# Substitutions in a minibinder against a DUF2141 domain-containing protein

The target was a DUF2141 domain-containing protein from Pseudomonadota.

Target sequence: MQEPITMTRTLVLLFSVATVTSSLAADLDVRLTRVANDKGQILVAVFDSEDGWDGRAKARAAQRVDASKGQVDLRFPDLEPGRYGVLVMHDENGNGTLDKTVLGIPKEGYGFSNNPRLMRRARFDEAVFELPEGGNRIEVEMR

Starting binder sequence: QEFDEDDIEDMIEFGIWILVQMYKNGLAKPDFEEALRRFLRENLGEDSELVEYYYDRAMRKLKEAQ

Predicted complex (target, then binder):
């Protein structure tokens, strides 16, 4: 019994050139200083737009970490180079609010990038900084 | 230090802005409406008509982001 007709399978060698695109990743390191105590959590939001900062859009990234007295370090990986503002709150009681105020002024644990000395919320142009290619570190002094 | 009406508004708006940002970005999980009303009542007075004014303003901002 004769074998069936052999079908020649032409193997097309596709040279897959894996294009290694170097991502312009910019890690943002945030060092918080003057953290009052180790109670509750630190809440950090990173904004890449005035709309986000003003509450009309979401933050670019956000983290919640356990508080440590004195200093807390966080990393926001894989951001793009560009302009950012950072808002920090120390939620000592886990209720998600600033519980201690004097005549409506938040009294406990907050901070802004650039550490403006304000008795009001910062505008985006007061908190904004440049994150270069390759990343950087900022320091936020807790109030 | 002396506080005037503009200083009081700035302080209330600061607290609202923080509450909205923490809630909207998933950083806080308490009942937002209860937390916002408590903040406003504690700082404006339990019976102040400004409580509803600022409450409605904050809720509109939150809905605009959704």

All structures and binding effects described here were predicted by computation, and none was measured.

## Round 1: F3Y

F3, in the binder's N-terminal loop, lay against target L103. Substituting tyrosine was predicted to be neutral for binding, and the starting design remained the reference, the best design so far. Y3 kept the L103 contact, and binder F39 gained one with target G104. The added hydroxyl apparently offered little at this site.

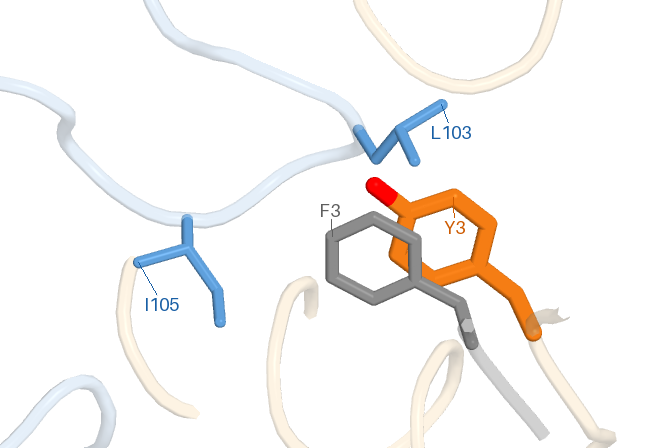
F3Y near target L103 and I105, with the old side chain in gray, the new one in orange and target residues in blue. Only one of the repeated predictions is pictured each time, with dashes for its possible hydrogen bonds; some don't hold up in repeat predictions, and the text doesn't count them.

## Round 2: M11F

M11, in the binder's first helix, contacted target loop residues L103, G104 and I105. The M11F variant was predicted to engage the target more strongly than the reference did, and it became the new reference. F11 met target L98 and P106 instead, and binder F14 extended its contacts to L98 and M119. Binder N43 lost its hydrogen bond to target T101. The rigid ring may have fitted these nonpolar loop residues better than the flexible methionine had.

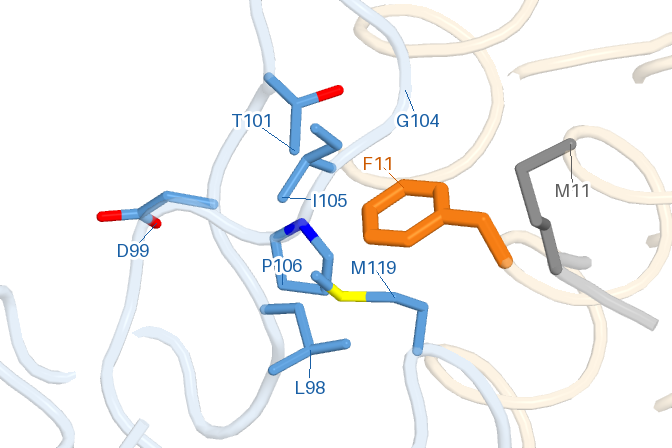
M11F with target L98, T101, G104, I105, P106 and M119.

## Round 3: I18H/Q21I

In the first helix, I18 rested on target L87 and M89. Q21 contacted target F47 and L87 and hydrogen-bonded to the backbone of G52 and W53. The I18H/Q21I variant probably bound far less strongly, according to the prediction, and was discarded.

H18 touched M89 and L98, while I21 retained the F47 and L87 contacts but had no side-chain group capable of hydrogen bonding. Both the lost bonds and a polar ring on a hydrophobic surface were plausible costs, which this round could not separate.

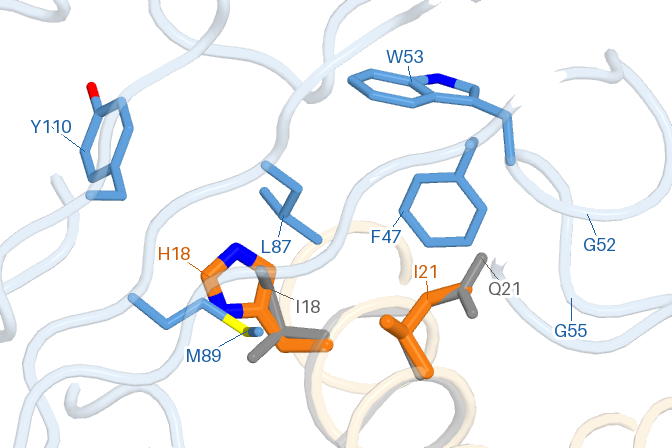
Q21I and I18H with target F47, G52, W53, L87, M89 and Y110.

## Round 4: D7E/F14M/K61T

F14, in the first helix, contacted target L98, Y110, F112, M119, R120 and R121. Neither D7 in the same helix nor K61 in the third had a stable target contact. When D7E/F14M/K61T was introduced, predicted binding improved, and all three substitutions entered the reference.

M14 kept the phenylalanine's partners except L98, E7 grazed target M119, and T61 remained out of contact. Binder I18 traded target L87 for Y110, L19 gained M89, and M22 gained V88. A slimmer side chain at position 14 may have let the helix settle differently, although the gain could not be assigned to any one substitution.

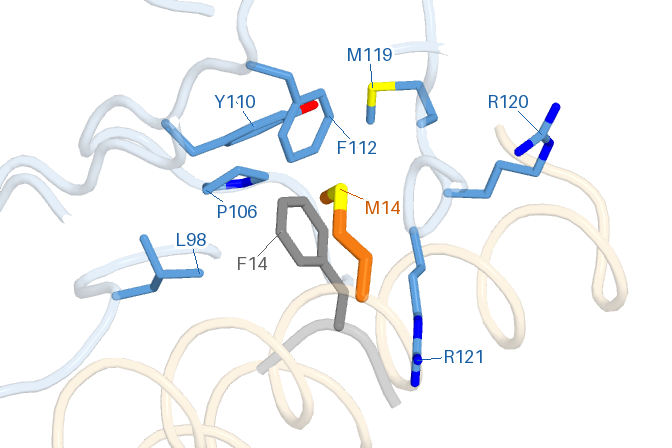
F14M with target L98, Y110, F112, M119, R120 and R121.

## Round 5: I18H

Binder I18 now lay against target M89 and Y110. I18H alone was predicted to be strongly detrimental relative to the reference and was not retained. H18 still reached target L87, M89 and F112, but binder L19 lost M89 and M22 lost V88. The likely problem was a flat, polar imidazole in a site suited to a branched hydrocarbon. This substitution might therefore have been enough to cause the decline in round 3.

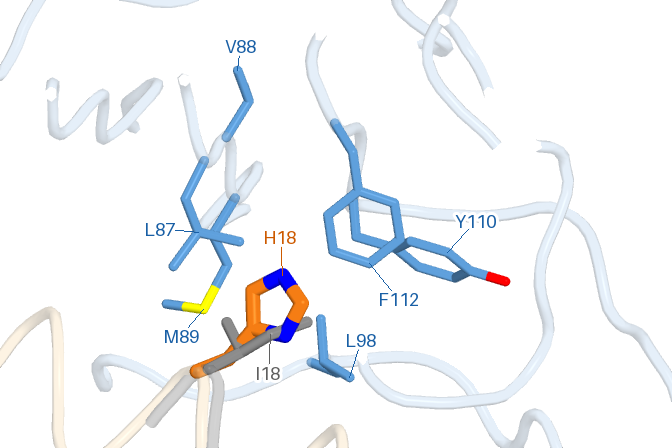
I18H with target L87, V88, M89, L98, Y110 and F112.

## Round 6: L19D/E42V

Binder L19 contacted target M89 and T97, whereas E42, in the second helix, only brushed K100, T101 and L103. In the prediction, the L19D/E42V variant engaged the target less strongly than the reference did, and it was dropped. D19 gave up the leucine's contacts and placed a negative charge near target E108, and V42 made no persistent contact. Lost packing and charge repulsion at position 19 were the likelier causes, though a contribution from E42V was not excluded.

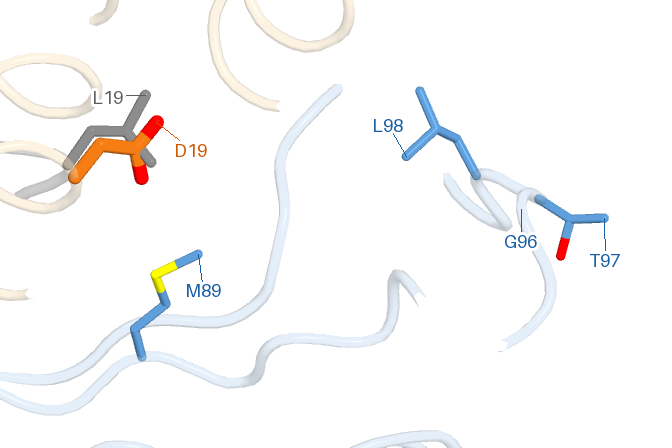
L19D with target M89, G96, T97 and L98.

## Round 7: F3W/L27E/E42L

At this stage binder F3 touched target M119, and E42 retained its marginal contacts. L27, in the loop after the first helix, lay against target L43, A45, A62 and Q63, with its backbone hydrogen-bonded to R64. The F3W/L27E/E42L variant was expected to bind far less strongly and was rejected.

The complex could not be modelled reliably, so the new contacts were unknown. L27E was the main suspect because it put a carboxylate where leucine had covered a largely nonpolar patch, but its effect was not isolated.

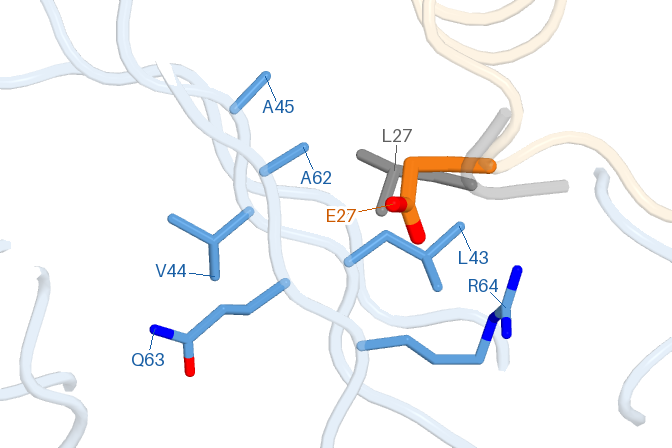
L27E, with the variant laid onto the earlier design's pose, near target L43, V44, A45, A62, Q63 and R64.

## Round 8: F11N

In the current reference, binder F11 rested on target M119. When F11N was introduced, predicted binding weakened, so phenylalanine was kept. N11 formed a hydrogen bond to the M119 backbone, and binder I18 picked up target L98. The new bond apparently did not repay the loss of nonpolar surface and the cost of stripping water from an amide.

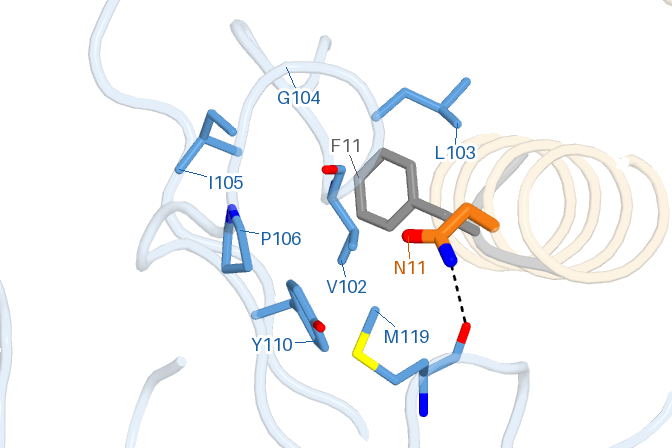
F11N with target V102, L103, G104, I105, P106, Y110 and M119.

## Round 9: Y23H/A28L

Y23, late in the first helix, made slight contact with target N95 and G96, and A28, in the following loop, skimmed L43 and R64. Y23H/A28L was predicted to be beneficial for binding and was carried into the reference.

H23 had no lasting target contact, whereas L28 settled against target G96. Binder P30 gained N95 and G96, and binder A35 also reached G96. Because glycine leaves the backbone exposed, this target loop may have allowed a close approach by the larger leucine and its neighbours. The shares of the two substitutions were unresolved.

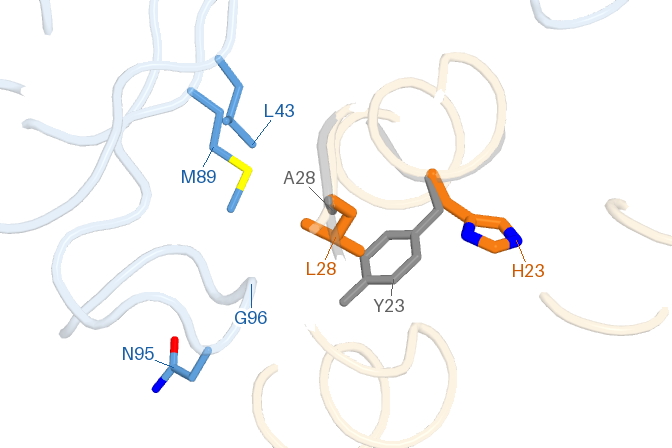
A28L and Y23H with target L43, M89, N95 and G96.

## Round 10: F3L

Binder F3 still contacted target M119. The F3L variant was predicted to engage the target about as strongly as the reference did, and it was not adopted. L3 touched target G104 and P106 as well as M119, while binder L28 lost G96. The broader contact brought no net benefit, perhaps because this end of the binder was only loosely held.

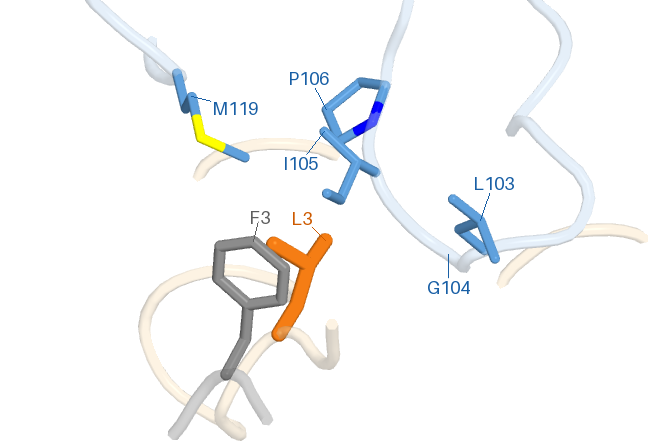
F3L with target L103, G104, I105, P106 and M119.

## Round 11: F11L

Binder F11 by now only grazed target M119. The F11L variant probably bound about as strongly, by the computed comparison, and the reference was unchanged. L11 contacted target L103 and M119, while binder M14 lost M119. Together with round 8, this suggested that position 11 benefited from a bulky hydrophobic group that need not be aromatic. The contacts did not clearly explain why methionine had fared less well in the starting design.

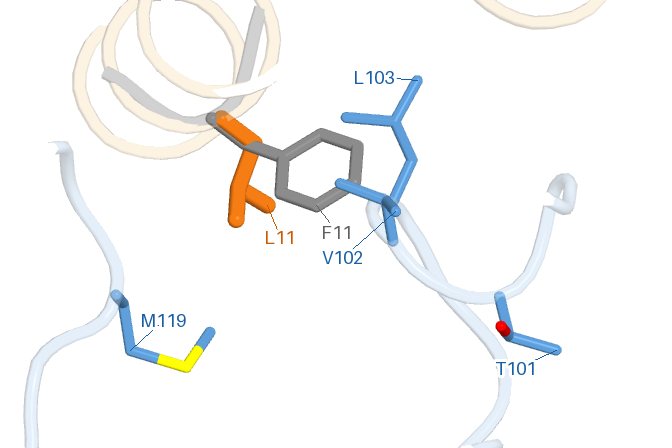
F11L with target T101, V102, L103 and M119.

## Round 12: F3Q

The substitution F3Q replaced the binder ring that lay on target M119. Predicted binding was left essentially unchanged, and F3 stayed in the reference. Q3 made no sustained contact with the target. Since tyrosine, leucine and glutamine had each been tolerated, position 3 appeared to contribute little.

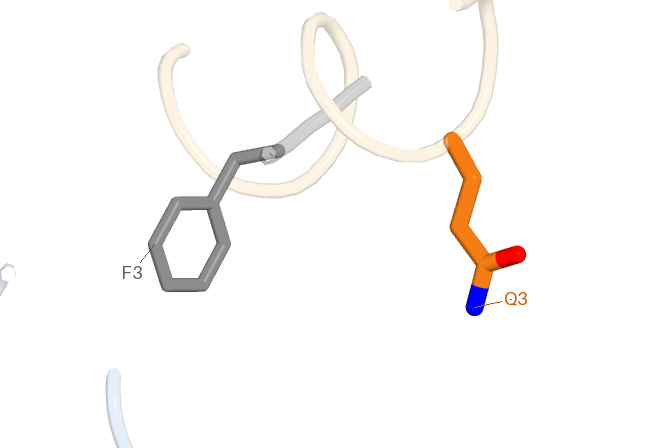
F3Q, with the old binder laid onto the new pose and no target residue close enough to be drawn.

## Round 13: F3L/I18E/L28V

In the reference, F3 touched target M119, I18 contacted M89, L98 and Y110, and L28 lay on G96. F3L/I18E/L28V was predicted to be severely detrimental to binding and was discarded. No dependable model of the complex emerged. F3L had been neutral alone, which pointed to the other substitutions. Burying a charge at position 18, where histidine had already been poorly tolerated, was the most plausible cause, although L28V was not tested separately.

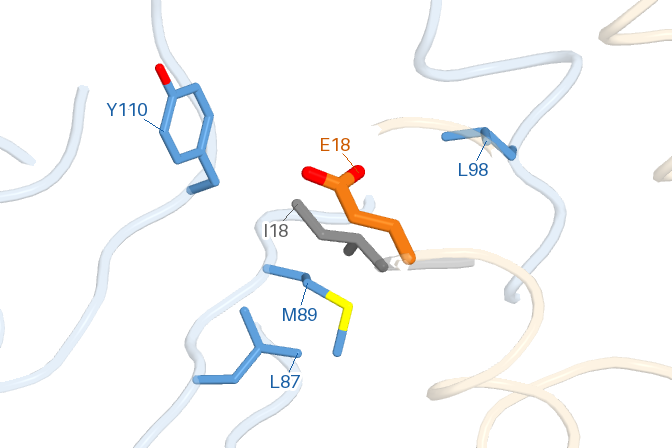
I18E with target L87, M89, L98 and Y110.

## Round 14: E42D

Binder E42 lay at the edge of the interface, in light contact with target T97 and L98. The E42D variant was computed to engage the target about as strongly as the reference did, and it was not carried forward. D42 just reached target K100. Shortening a peripheral side chain while preserving its charge apparently mattered little.

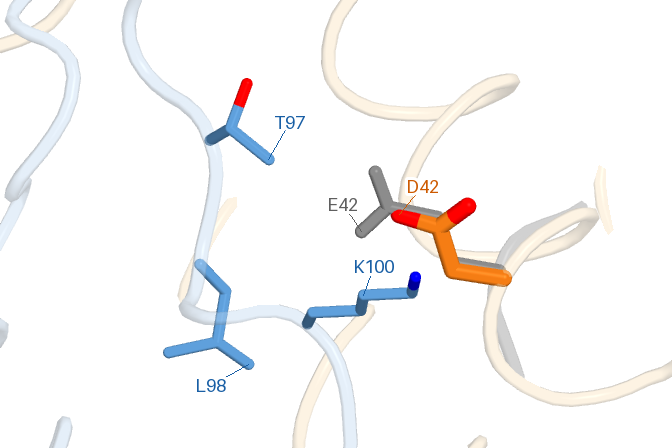
E42D with target T97, L98 and K100.

## Round 15: N25D/F39M

N25, at the end of the first helix, contacted target A59 and hydrogen-bonded to its backbone. F39, in the second helix, lay against target L98. The N25D/F39M variant was predicted to bind much less strongly and was rejected.

Its placement on the target was too uncertain to yield contacts. Aspartate lacks asparagine's side-chain hydrogen-bond donor and could have been repelled by a backbone carbonyl, while methionine may have supported L98 less well than the ring had. Either or both could have been responsible.

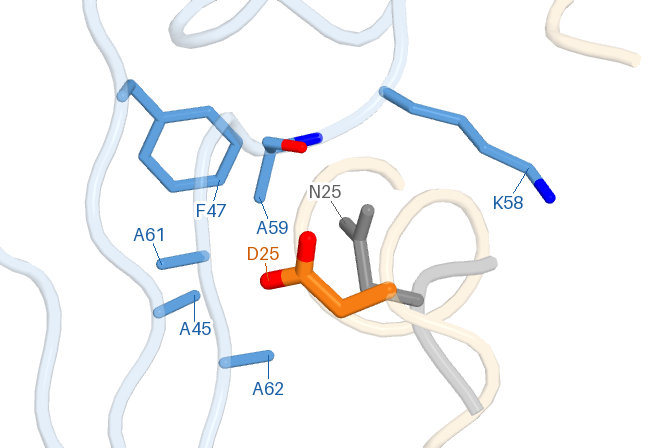
N25D, with the variant laid onto the earlier design's pose, near target A45, F47, K58, A59, A61 and A62.

## Round 16: D10A/M14F/M22F

All three positions lay in the first helix. D10 contacted target R120, M14 contacted Y110, F112 and M119 through R121, and M22 contacted L43 and L87 through M89. When D10A/M14F/M22F was introduced, predicted binding weakened sharply, and the reference was retained.

A10 no longer reached R120. F14 added target L98 and P106, and F22 exchanged V88 for V44, while binder I18 lost Y110, L19 lost M89 and A35 lost G96. The two rings may have crowded the helix out of position, and removing an acid beside R120 may also have been costly. Phenylalanine had been accommodated at position 14 in earlier references, so its return alone was an unlikely explanation.

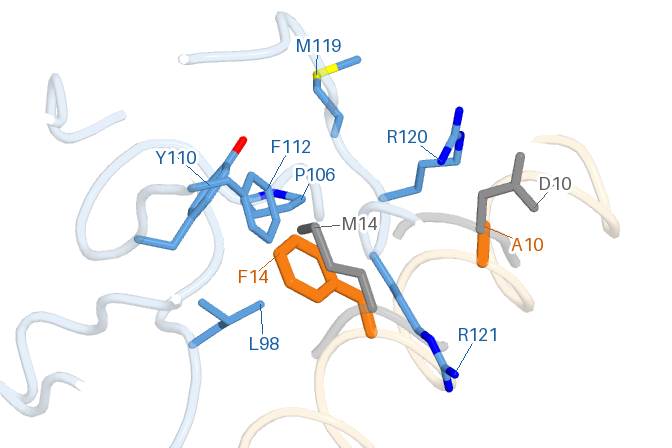
M14F and D10A with target L98, P106, Y110, F112, M119, R120 and R121.

## The final design

The best design overall was the reference established in round 9, which carried D7E/M11F/F14M/Y23H/A28L/K61T. It was predicted to bind far more strongly than the starting design, and its interface was modelled with confidence.

Final binder sequence: QEFDEDEIEDFIEMGIWILVQMHKNGLLKPDFEEALRRFLRENLGEDSELVEYYYDRAMRTLKEAQ

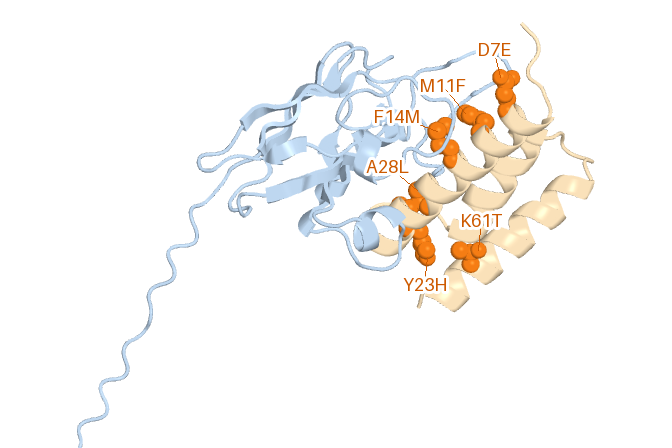
The whole final complex, with the target in pale blue, the binder in pale orange and the side chains that differ from the start as orange spheres.

## What the predictions favored

The predictions favored a hydrophobic helix face, formed by binder M14, W17, I18, L19 and M22, against the target surface around L87, M89, Y110 and F112. Isoleucine at position 18 had the clearest support, since histidine alone was strongly unfavorable. Flexible methionines at 14 and 22 were favored only on evidence from combined substitutions, and W17 was never varied. Position 11 was best served by phenylalanine or leucine, whereas positions 3 and 42 tolerated the single substitutions tried.

Around this core, the favored designs kept neutral amides at binder 21 and 25 for hydrogen bonds to the target backbone at G52, W53 and A59, along with an acid at 10 beside target R120. Binder L27 covered the patch at target L43 and A62, F39 met L98, and L28, P30 and A35 closed around G96.

The predictions argued against polar side chains at binder 11 and 18. Less directly, because other substitutions accompanied them, they also disfavored acids at 18, 19, 25 and 27 and added aromatic bulk at 14 and 22. A new hydrogen bond or a wider set of contacts did not by itself improve predicted binding.